The surface this nanobody covers is a patch of helices and loops, mixing aromatic rings with acidic side chains, on a DNA ligase LigA-related protein from Heyndrickxia sporothermodurans.

Target sequence: MKSPDEIKTLIKRRRRQLTVHSFGYYRLNDNIIDDHTFDKWSNELVQLQQEYPELAKQVELHEYFESFDGSTGFDLPTHLPWVADVWYKLKRYMKEEV

Starting nanobody: EVQLVESGGGLVQAGGSLRLSCAASGRVLALVNVGWFRQAPGKERTFVARIKWNLGDTYYADSVKGRFTISRDNAKNTVYLQMNSLKPEDTAIYYCAASRRFSSDDNYEYWGQGTQVTVSS

Modelled complex:
Amino acid sequence: MKSPDEIKTLIKRRRRQLTVHSFGYYRLNDNIIDDHTFDKWSNELVQLQQEYPELAKQVELHEYFESFDGSTGFDLPTHLPWVADVWYKLKRYMKEEV
Amino acid sequence: EVQLVESGGGLVQAGGSLRLSCAASGRVLALVNVGWFRQAPGKERTFVARIKWNLGDTYYADSVKGRFTISRDNAKNTVYLQMNSLKPEDTAIYYCAASRRFSSDDNYEYWGQGTQVTVSS
Repeated sequence: MKSPDEIKTLIKRRRRQLTVHSFGYYRLNDNIIDDHTFDKWSNELVQLQQEYPELAKQVELHEYFESFDGSTGFDLPTHLPWVADVWYKLKRYMKEEV
Repeated sequence: EVQLVESGGGLVQAGGSLRLSCAASGRVLALVNVGWFRQAPGKERTFVARIKWNLGDTYYADSVKGRFTISRDNAKNTVYLQMNSLKPEDTAIYYCAASRRFSSDDNYEYWGQGTQVTVSS
């Protein structure tokens, strides 16, 4: 059974992951993960936020994800400066692994 | 919200060709997958082809590979299905469908009205 801190950490990770990969697709017409993985993360985040709404309110980016229902990443906050930095670091890592 | 309108269906002899069009309007920038499905009388609707809206990647059902080509005209927000070497078993109502989700296996959110394709021997 996961602790409250573990749950909040997972919510944070999923929020950030979805935002970064939405940046790649919608802003750059590119991707570094497969379609199944993105949808899996989207569904998992929706479930976590429904099961633990009070914990989700304590996690960063809540104002952008409180209405998130997993249907689209189009409206996620890809404009935030750290998003591009993370995406390019992941893209470089993926190139080096190939 | 997205609206899809199909056109280009009709009657054609076996071995012939048709090009179907699907004009998308509304909030089209959010789309990820756009594709074609078909439903023969008395049968379940089945996948034909899809294109990734921004990426341009294409995917085809085995039964149509090499004969059908899906493409997109970015300026017109229109997806095409070029159908060559048509067979009687290609007879069906063809539906355009679109989704905002990255996976395209089952749950397309938006559907057109359908256009009939009839292939005579």

All structures and binding changes here are computed, with nothing measured at the bench. Residues are numbered sequentially along each chain, and each step is compared with the parent sequence, the best design so far.

## Val32

The binder's Val32, in CDR1, rests against target Tyr25 and Tyr26. Does tyrosine in its place raise, lower or preserve predicted binding? It lowers it sharply. No reliable pose emerges, perhaps because the ring is too bulky here.

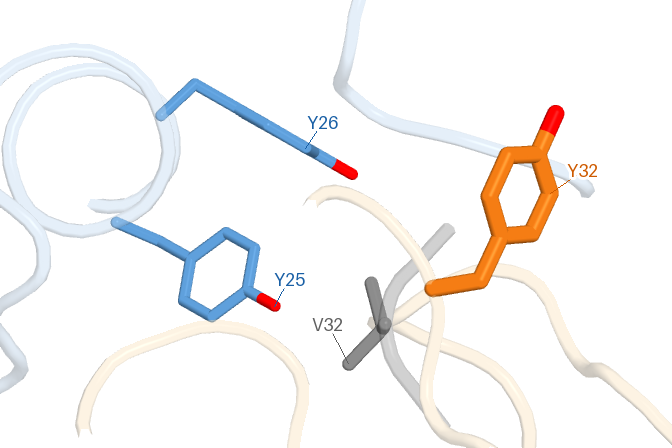
Tyrosine in place of Val32, overlaid on the parent's pose near target Tyr25 and Tyr26, with the old side chain gray, the new orange and the target blue. Each close-up shows one of several predicted models, with close polar atoms joined by dashes; the text follows the consensus of the predictions, so the two can differ.

## Asn54 and Phe102

Asn54 in CDR2 hydrogen-bonds to target Tyr25 and Asn29, while Phe102 in CDR3 nestles among target Tyr25, Asp35 and Phe38. With phenylalanine in place of Asn54 and lysine in place of Phe102, how well is the nanobody expected to bind? Probably less well. The pose is uncertain, and neither swap can be singled out.

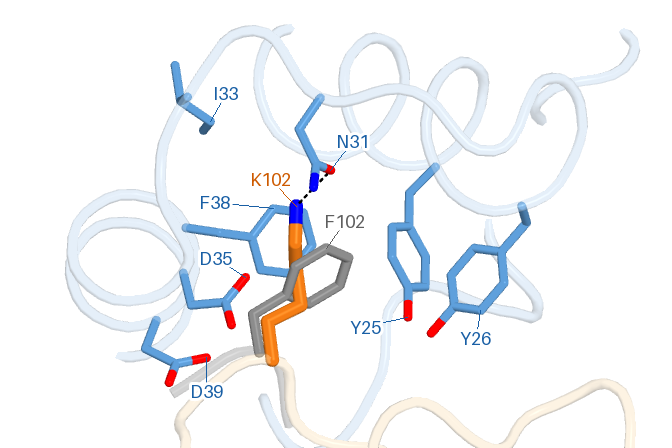
Lysine in place of Phe102, near target Tyr25, Asp35 and Phe38.

## Phe102 and Glu109

Lysine in place of Phe102 now accompanies tyrosine in place of Glu109, which only grazes target Ser71. If the budget covers only improvements, does this pair qualify? It doesn't; predicted binding plunges, with no dependable pose. Suspicion falls on the lysine both pairs share, though it is never tested alone.

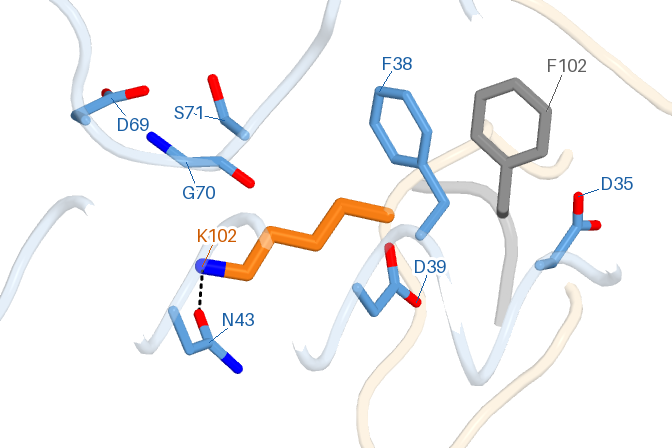
Lysine in place of Phe102, near target Asp35, Phe38 and Asp39.

## Arg101

CDR3's Arg101 forms a salt bridge with target Asp39 and hydrogen bonds with target Asn43 and Gly70. What does glycine in its place do to modelled binding? It lowers it. The pose becomes doubtful, plausibly because glycine has no side chain to make those links.

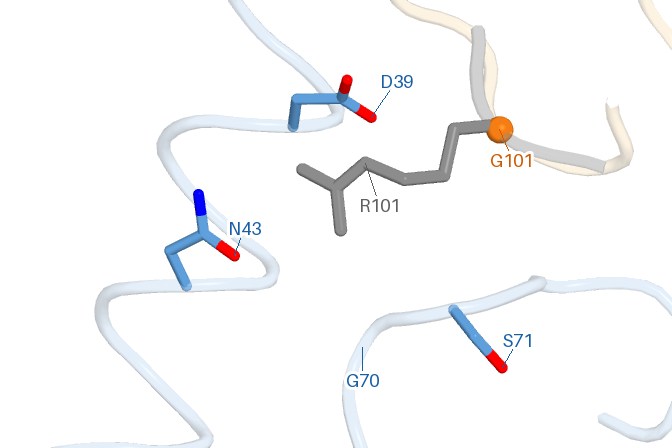
Glycine in place of Arg101, near target Asp39, Asn43 and Gly70.

## Ser103

CDR3's Ser103 touches target Asp39 and hydrogen-bonds to it through the backbone. With alanine in its place, how well should the nanobody bind? Better, the prediction says, so the swap joins the parent sequence.

Alanine keeps the backbone bond and meets target His36, which also gains a hydrogen bond from binder Asp105. These additions seem to outweigh some lost packing against target Phe74 and Tyr26.

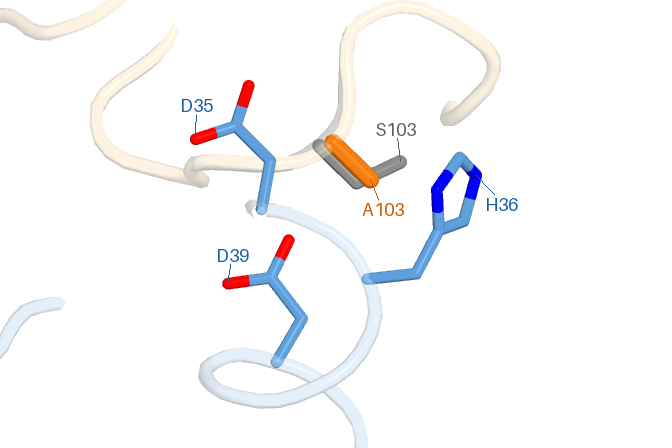
Alanine in place of Ser103, near target His36 and Asp39.

## Ala30

Ala30 in CDR1 sits against target Phe74. Does leucine in its place qualify as an improvement? No; computed binding falls steeply. Leucine still reaches the ring, but binder Arg27 loses its salt bridge to target Asp75, and CDR3 loses contacts with target Ser71. The extra bulk may displace both loops.

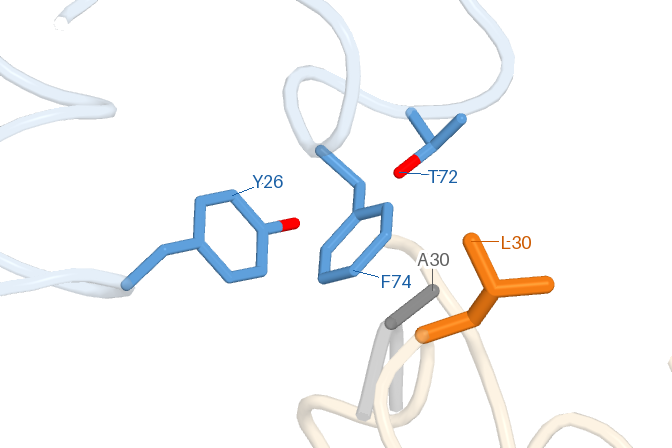
Leucine in place of Ala30, near target Phe74.

## Arg100

CDR3's Arg100 hydrogen-bonds to target Ser71 and leans on target Thr72. Does aspartate in its place raise, lower or preserve binding? It is predicted to lower it greatly. The threonine contact survives without the hydrogen bond, and a negative charge probably suits this acidic surface poorly.

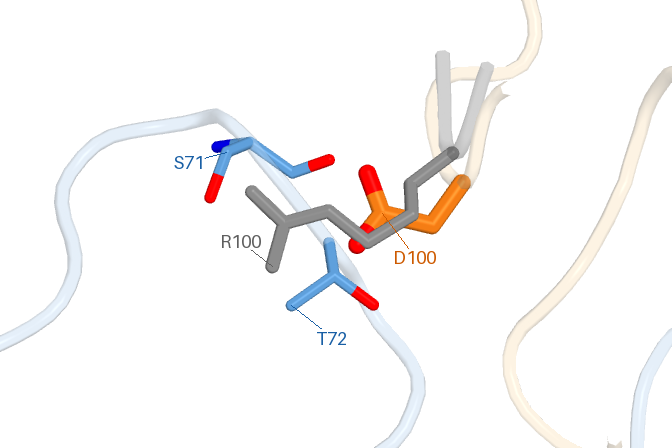
Aspartate in place of Arg100, near target Ser71 and Thr72.

## Phe102

With tryptophan in place of Phe102, among target Tyr25, Asp35 and Phe38, how well is the nanobody expected to bind? About as well as before, so the parent sequence stands.

The larger ring also reaches target His21, Asn31 and Ile33 and hydrogen-bonds to target Tyr26, while binder Leu31 loses its backbone bond to target Tyr25. Gains and losses may cancel.

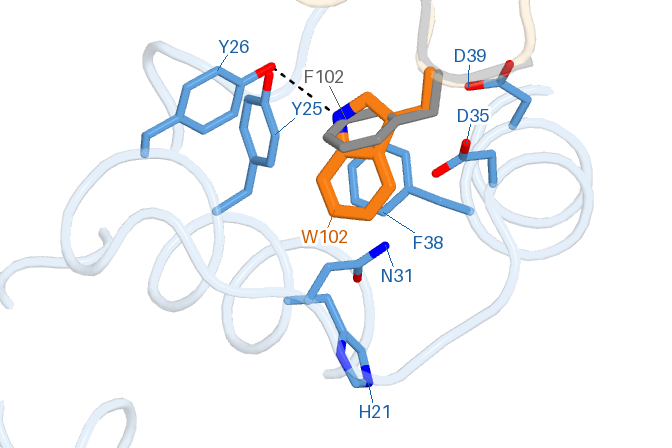
Tryptophan in place of Phe102, near target His21, Tyr26 and Phe38.

## Lys52

Lys52 in CDR2 makes a salt bridge with target Asp35. Does methionine in its place earn a share of the budget? No; predicted binding drops heavily, leaving no trustworthy pose. Methionine is similar in length but neutral, which suggests the charge matters.

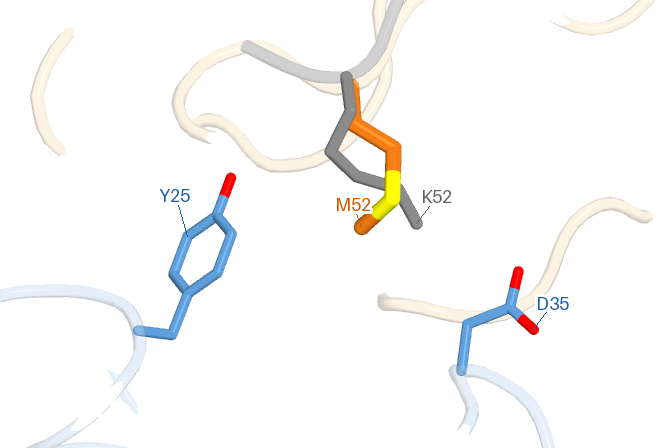
Methionine in place of Lys52, near target Tyr25 and Asp35.

## Phe102 and a hydroxyl

Tyrosine in place of Phe102 adds a hydroxyl to the ring touching target Tyr25 and Phe38. Does modelled binding rise, fall or hold? It falls a long way. No credible pose shows why, though the hydroxyl might be buried without room or a partner.

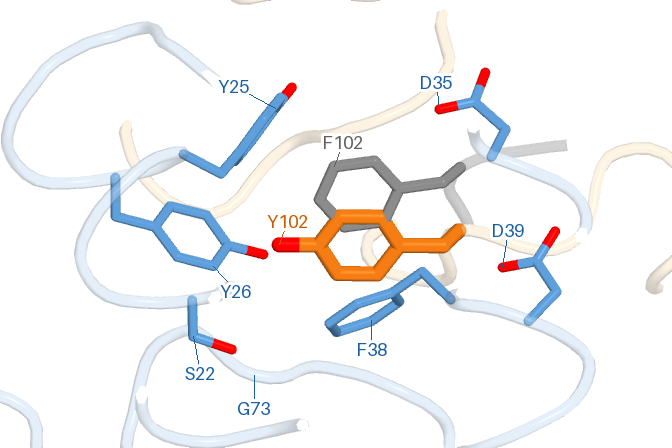
Tyrosine in place of Phe102, near target Tyr25, Tyr26 and Phe38.

## Asn54

With arginine in place of Asn54, which hydrogen-bonds to target Tyr25 and Asn29, how well is the nanobody predicted to bind? Probably better, and this becomes the parent sequence.

Arginine lies against target Tyr25 and Tyr26, bonding to the latter's backbone and to target Asn29. Its reach apparently makes up for lost hydrogen bonds to target Tyr25 and a lost contact with target Asp30.

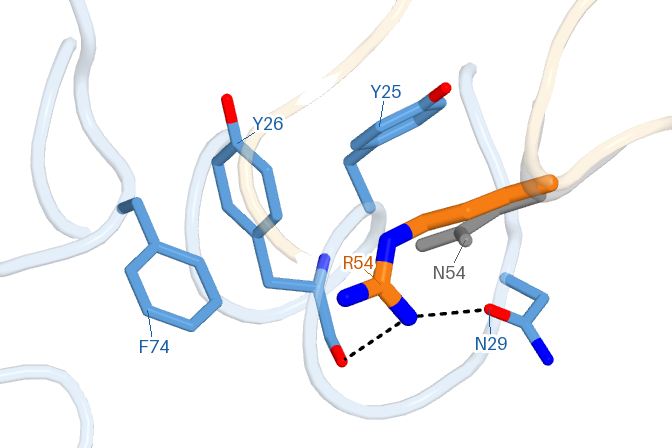
Arginine in place of Asn54, near target Tyr25, Tyr26 and Asn29.

## Arg100 again

Does tyrosine in place of Arg100, beside target Ser71 and Thr72, qualify as a gain? It doesn't; predicted binding is flat, and arginine stays. Like aspartate, tyrosine keeps the threonine contact and loses the hydrogen bond, so aspartate's problem is more likely its charge or small size.

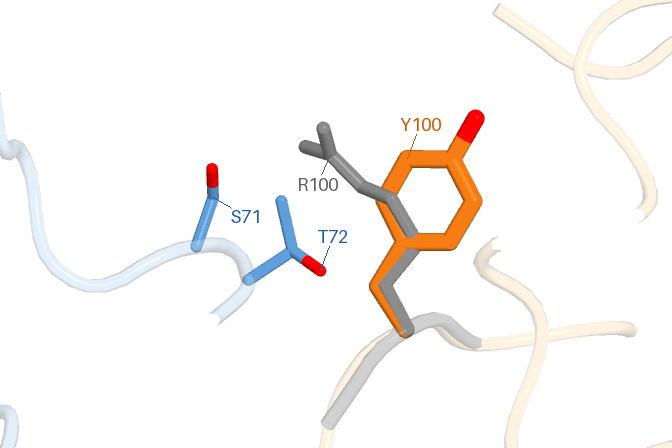
Tyrosine in place of Arg100, near target Ser71 and Thr72.

## Phe102 and a branched chain

What does leucine in place of Phe102, against target Tyr25, Asp35 and Phe38, do to computed binding? It lowers it severely. Leucine keeps the latter two contacts but misses the tyrosine, suggesting that this pocket needs a ring's breadth.

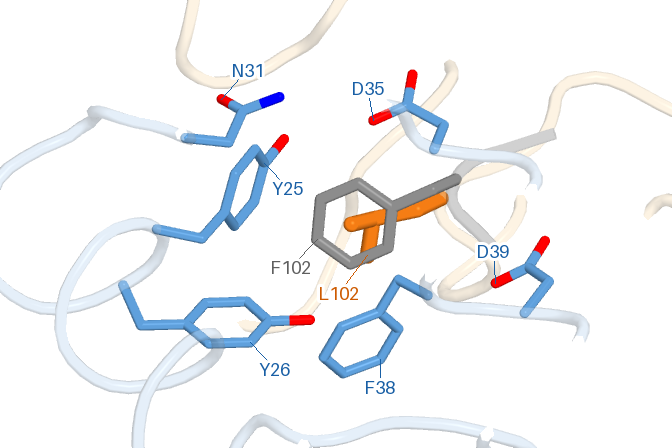
Leucine in place of Phe102, near target Tyr25, Asp35 and Phe38.

## Arg101 again

With leucine in place of Arg101, the partner of target Asp39, Asn43, Gly70 and Ser71, how well is the nanobody expected to bind? Far less well. Of those contacts only the serine remains. Like glycine, leucine offers no charge or side-chain hydrogen bonds, which likely explains both results.

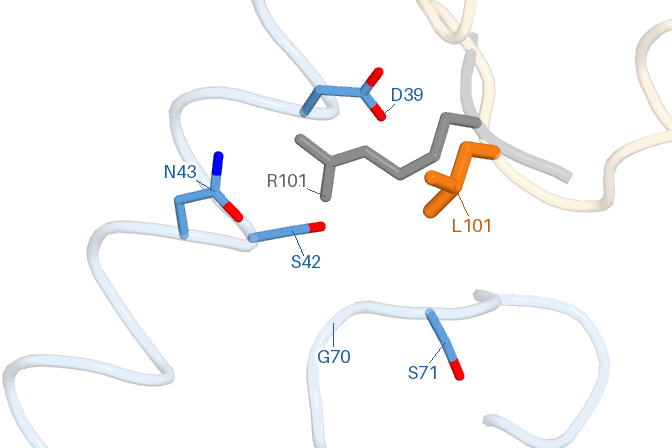
Leucine in place of Arg101, near target Asp39, Asn43 and Ser71.

## Leu29 and Arg101

CDR1's Leu29 touches target Phe74, and Arg101 pairs with target Asp39. Does proline in place of Leu29, with phenylalanine in place of Arg101, make the cut? No; predicted binding is much weaker and the pose unreliable. That fits the earlier losses of Arg101, though proline may contribute.

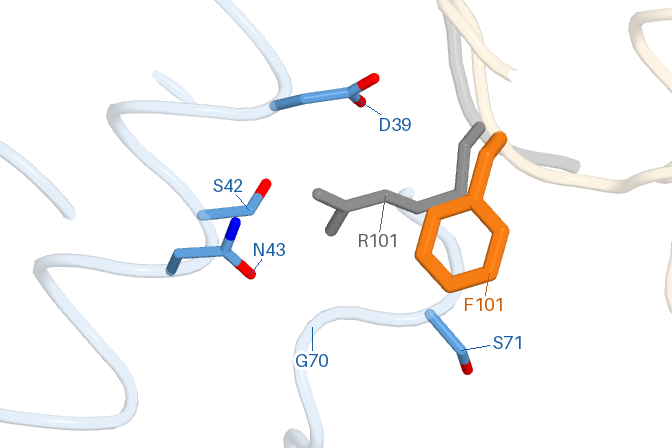
Phenylalanine in place of Arg101, near target Asp39, Asn43 and Ser71.

## Ala103

Ala103 rests on target His36. Does glycine in its place raise, lower or preserve modelled binding? It lowers it. The backbone bond to target Asp39 persists but the histidine contact goes, so alanine's methyl group probably helps by packing or by steadying the loop.

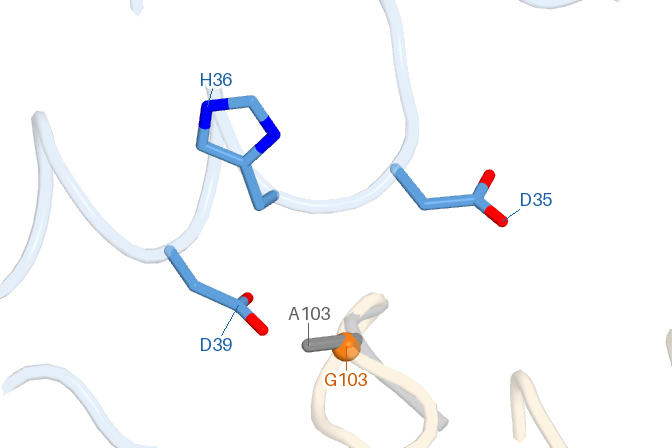
Glycine in place of Ala103, near target His36 and Asp39.

## Leu29 and Phe102

This step puts glutamate in place of Leu29, beside target Phe74, and tryptophan in place of Phe102, beside target Tyr25 and Phe38. How well is it predicted to bind? Probably better, and both swaps are kept.

Glutamate retains the contact with target Phe74, tryptophan makes the same wider contacts as before, and binder Arg100 settles against target Ser71. Tryptophan alone is neutral in an earlier parent sequence and glutamate is never tested alone, so the credit cannot be divided.

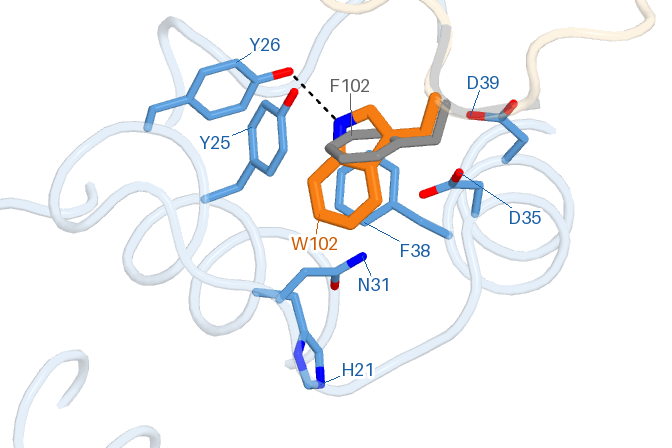
Tryptophan in place of Phe102, near target His21, Tyr25 and Tyr26.

## Lys52 and Trp102

Lys52 pairs with target Asp35, and Trp102 fills the pocket by target Tyr25. Does histidine in place of Lys52, with tyrosine in place of Trp102, qualify for the budget? It doesn't; predicted binding drops sharply, with no convincing pose. Either swap could be responsible, given the earlier results for methionine and tyrosine at these positions.

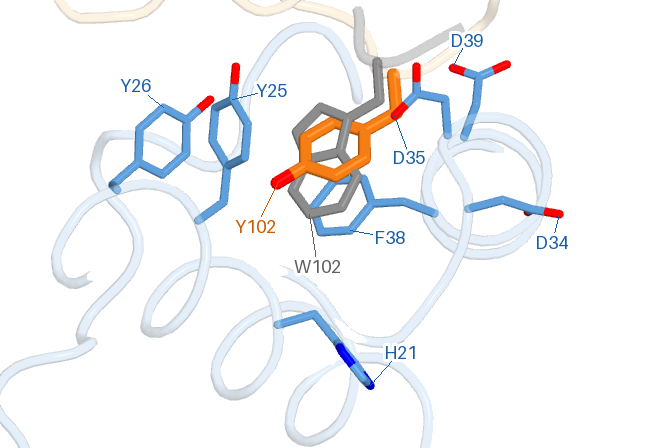
Tyrosine in place of Trp102, near target Tyr25, Asp35 and Phe38.

## What this target wants

The best design carries Glu29, Arg54, Trp102 and Ala103. It is predicted to bind far better than the start, with a confidently modelled interface.

Final sequence: EVQLVESGGGLVQAGGSLRLSCAASGRVEALVNVGWFRQAPGKERTFVARIKWRLGDTYYADSVKGRFTISRDNAKNTVYLQMNSLKPEDTAIYYCAASRRWASDDNYEYWGQGTQVTVSS

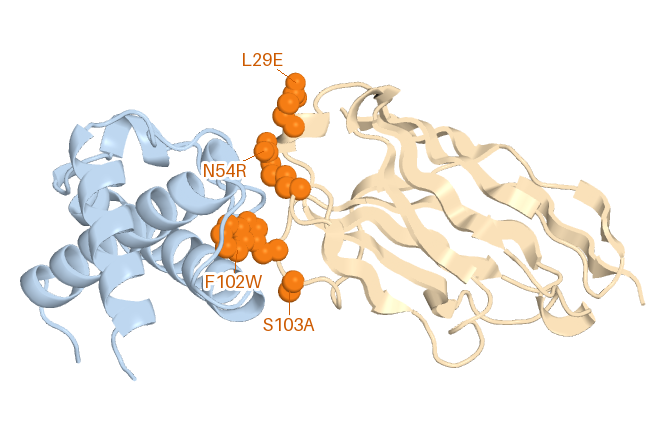
The whole final complex, with the target pale blue, the binder pale orange and the changed side chains as orange spheres.

The predictions favor positive charges facing the target's aspartates: binder Lys52 at target Asp35, and binder Arg101 at target Asp39. Binder position 102 prefers phenylalanine or tryptophan for the pocket by target Tyr25 and Phe38. Around that core, the binder does best with arginine at 54, alanine at 103 and compact side chains at 30 and 32. Position 100 tolerates tyrosine, and 29 accepts glutamate, at least alongside Trp102.

The same predictions argue against neutral residues at 52 or 101, aspartate at 100, extra bulk at 30 or 32, glycine at 103, and leucine, tyrosine or probably lysine at 102.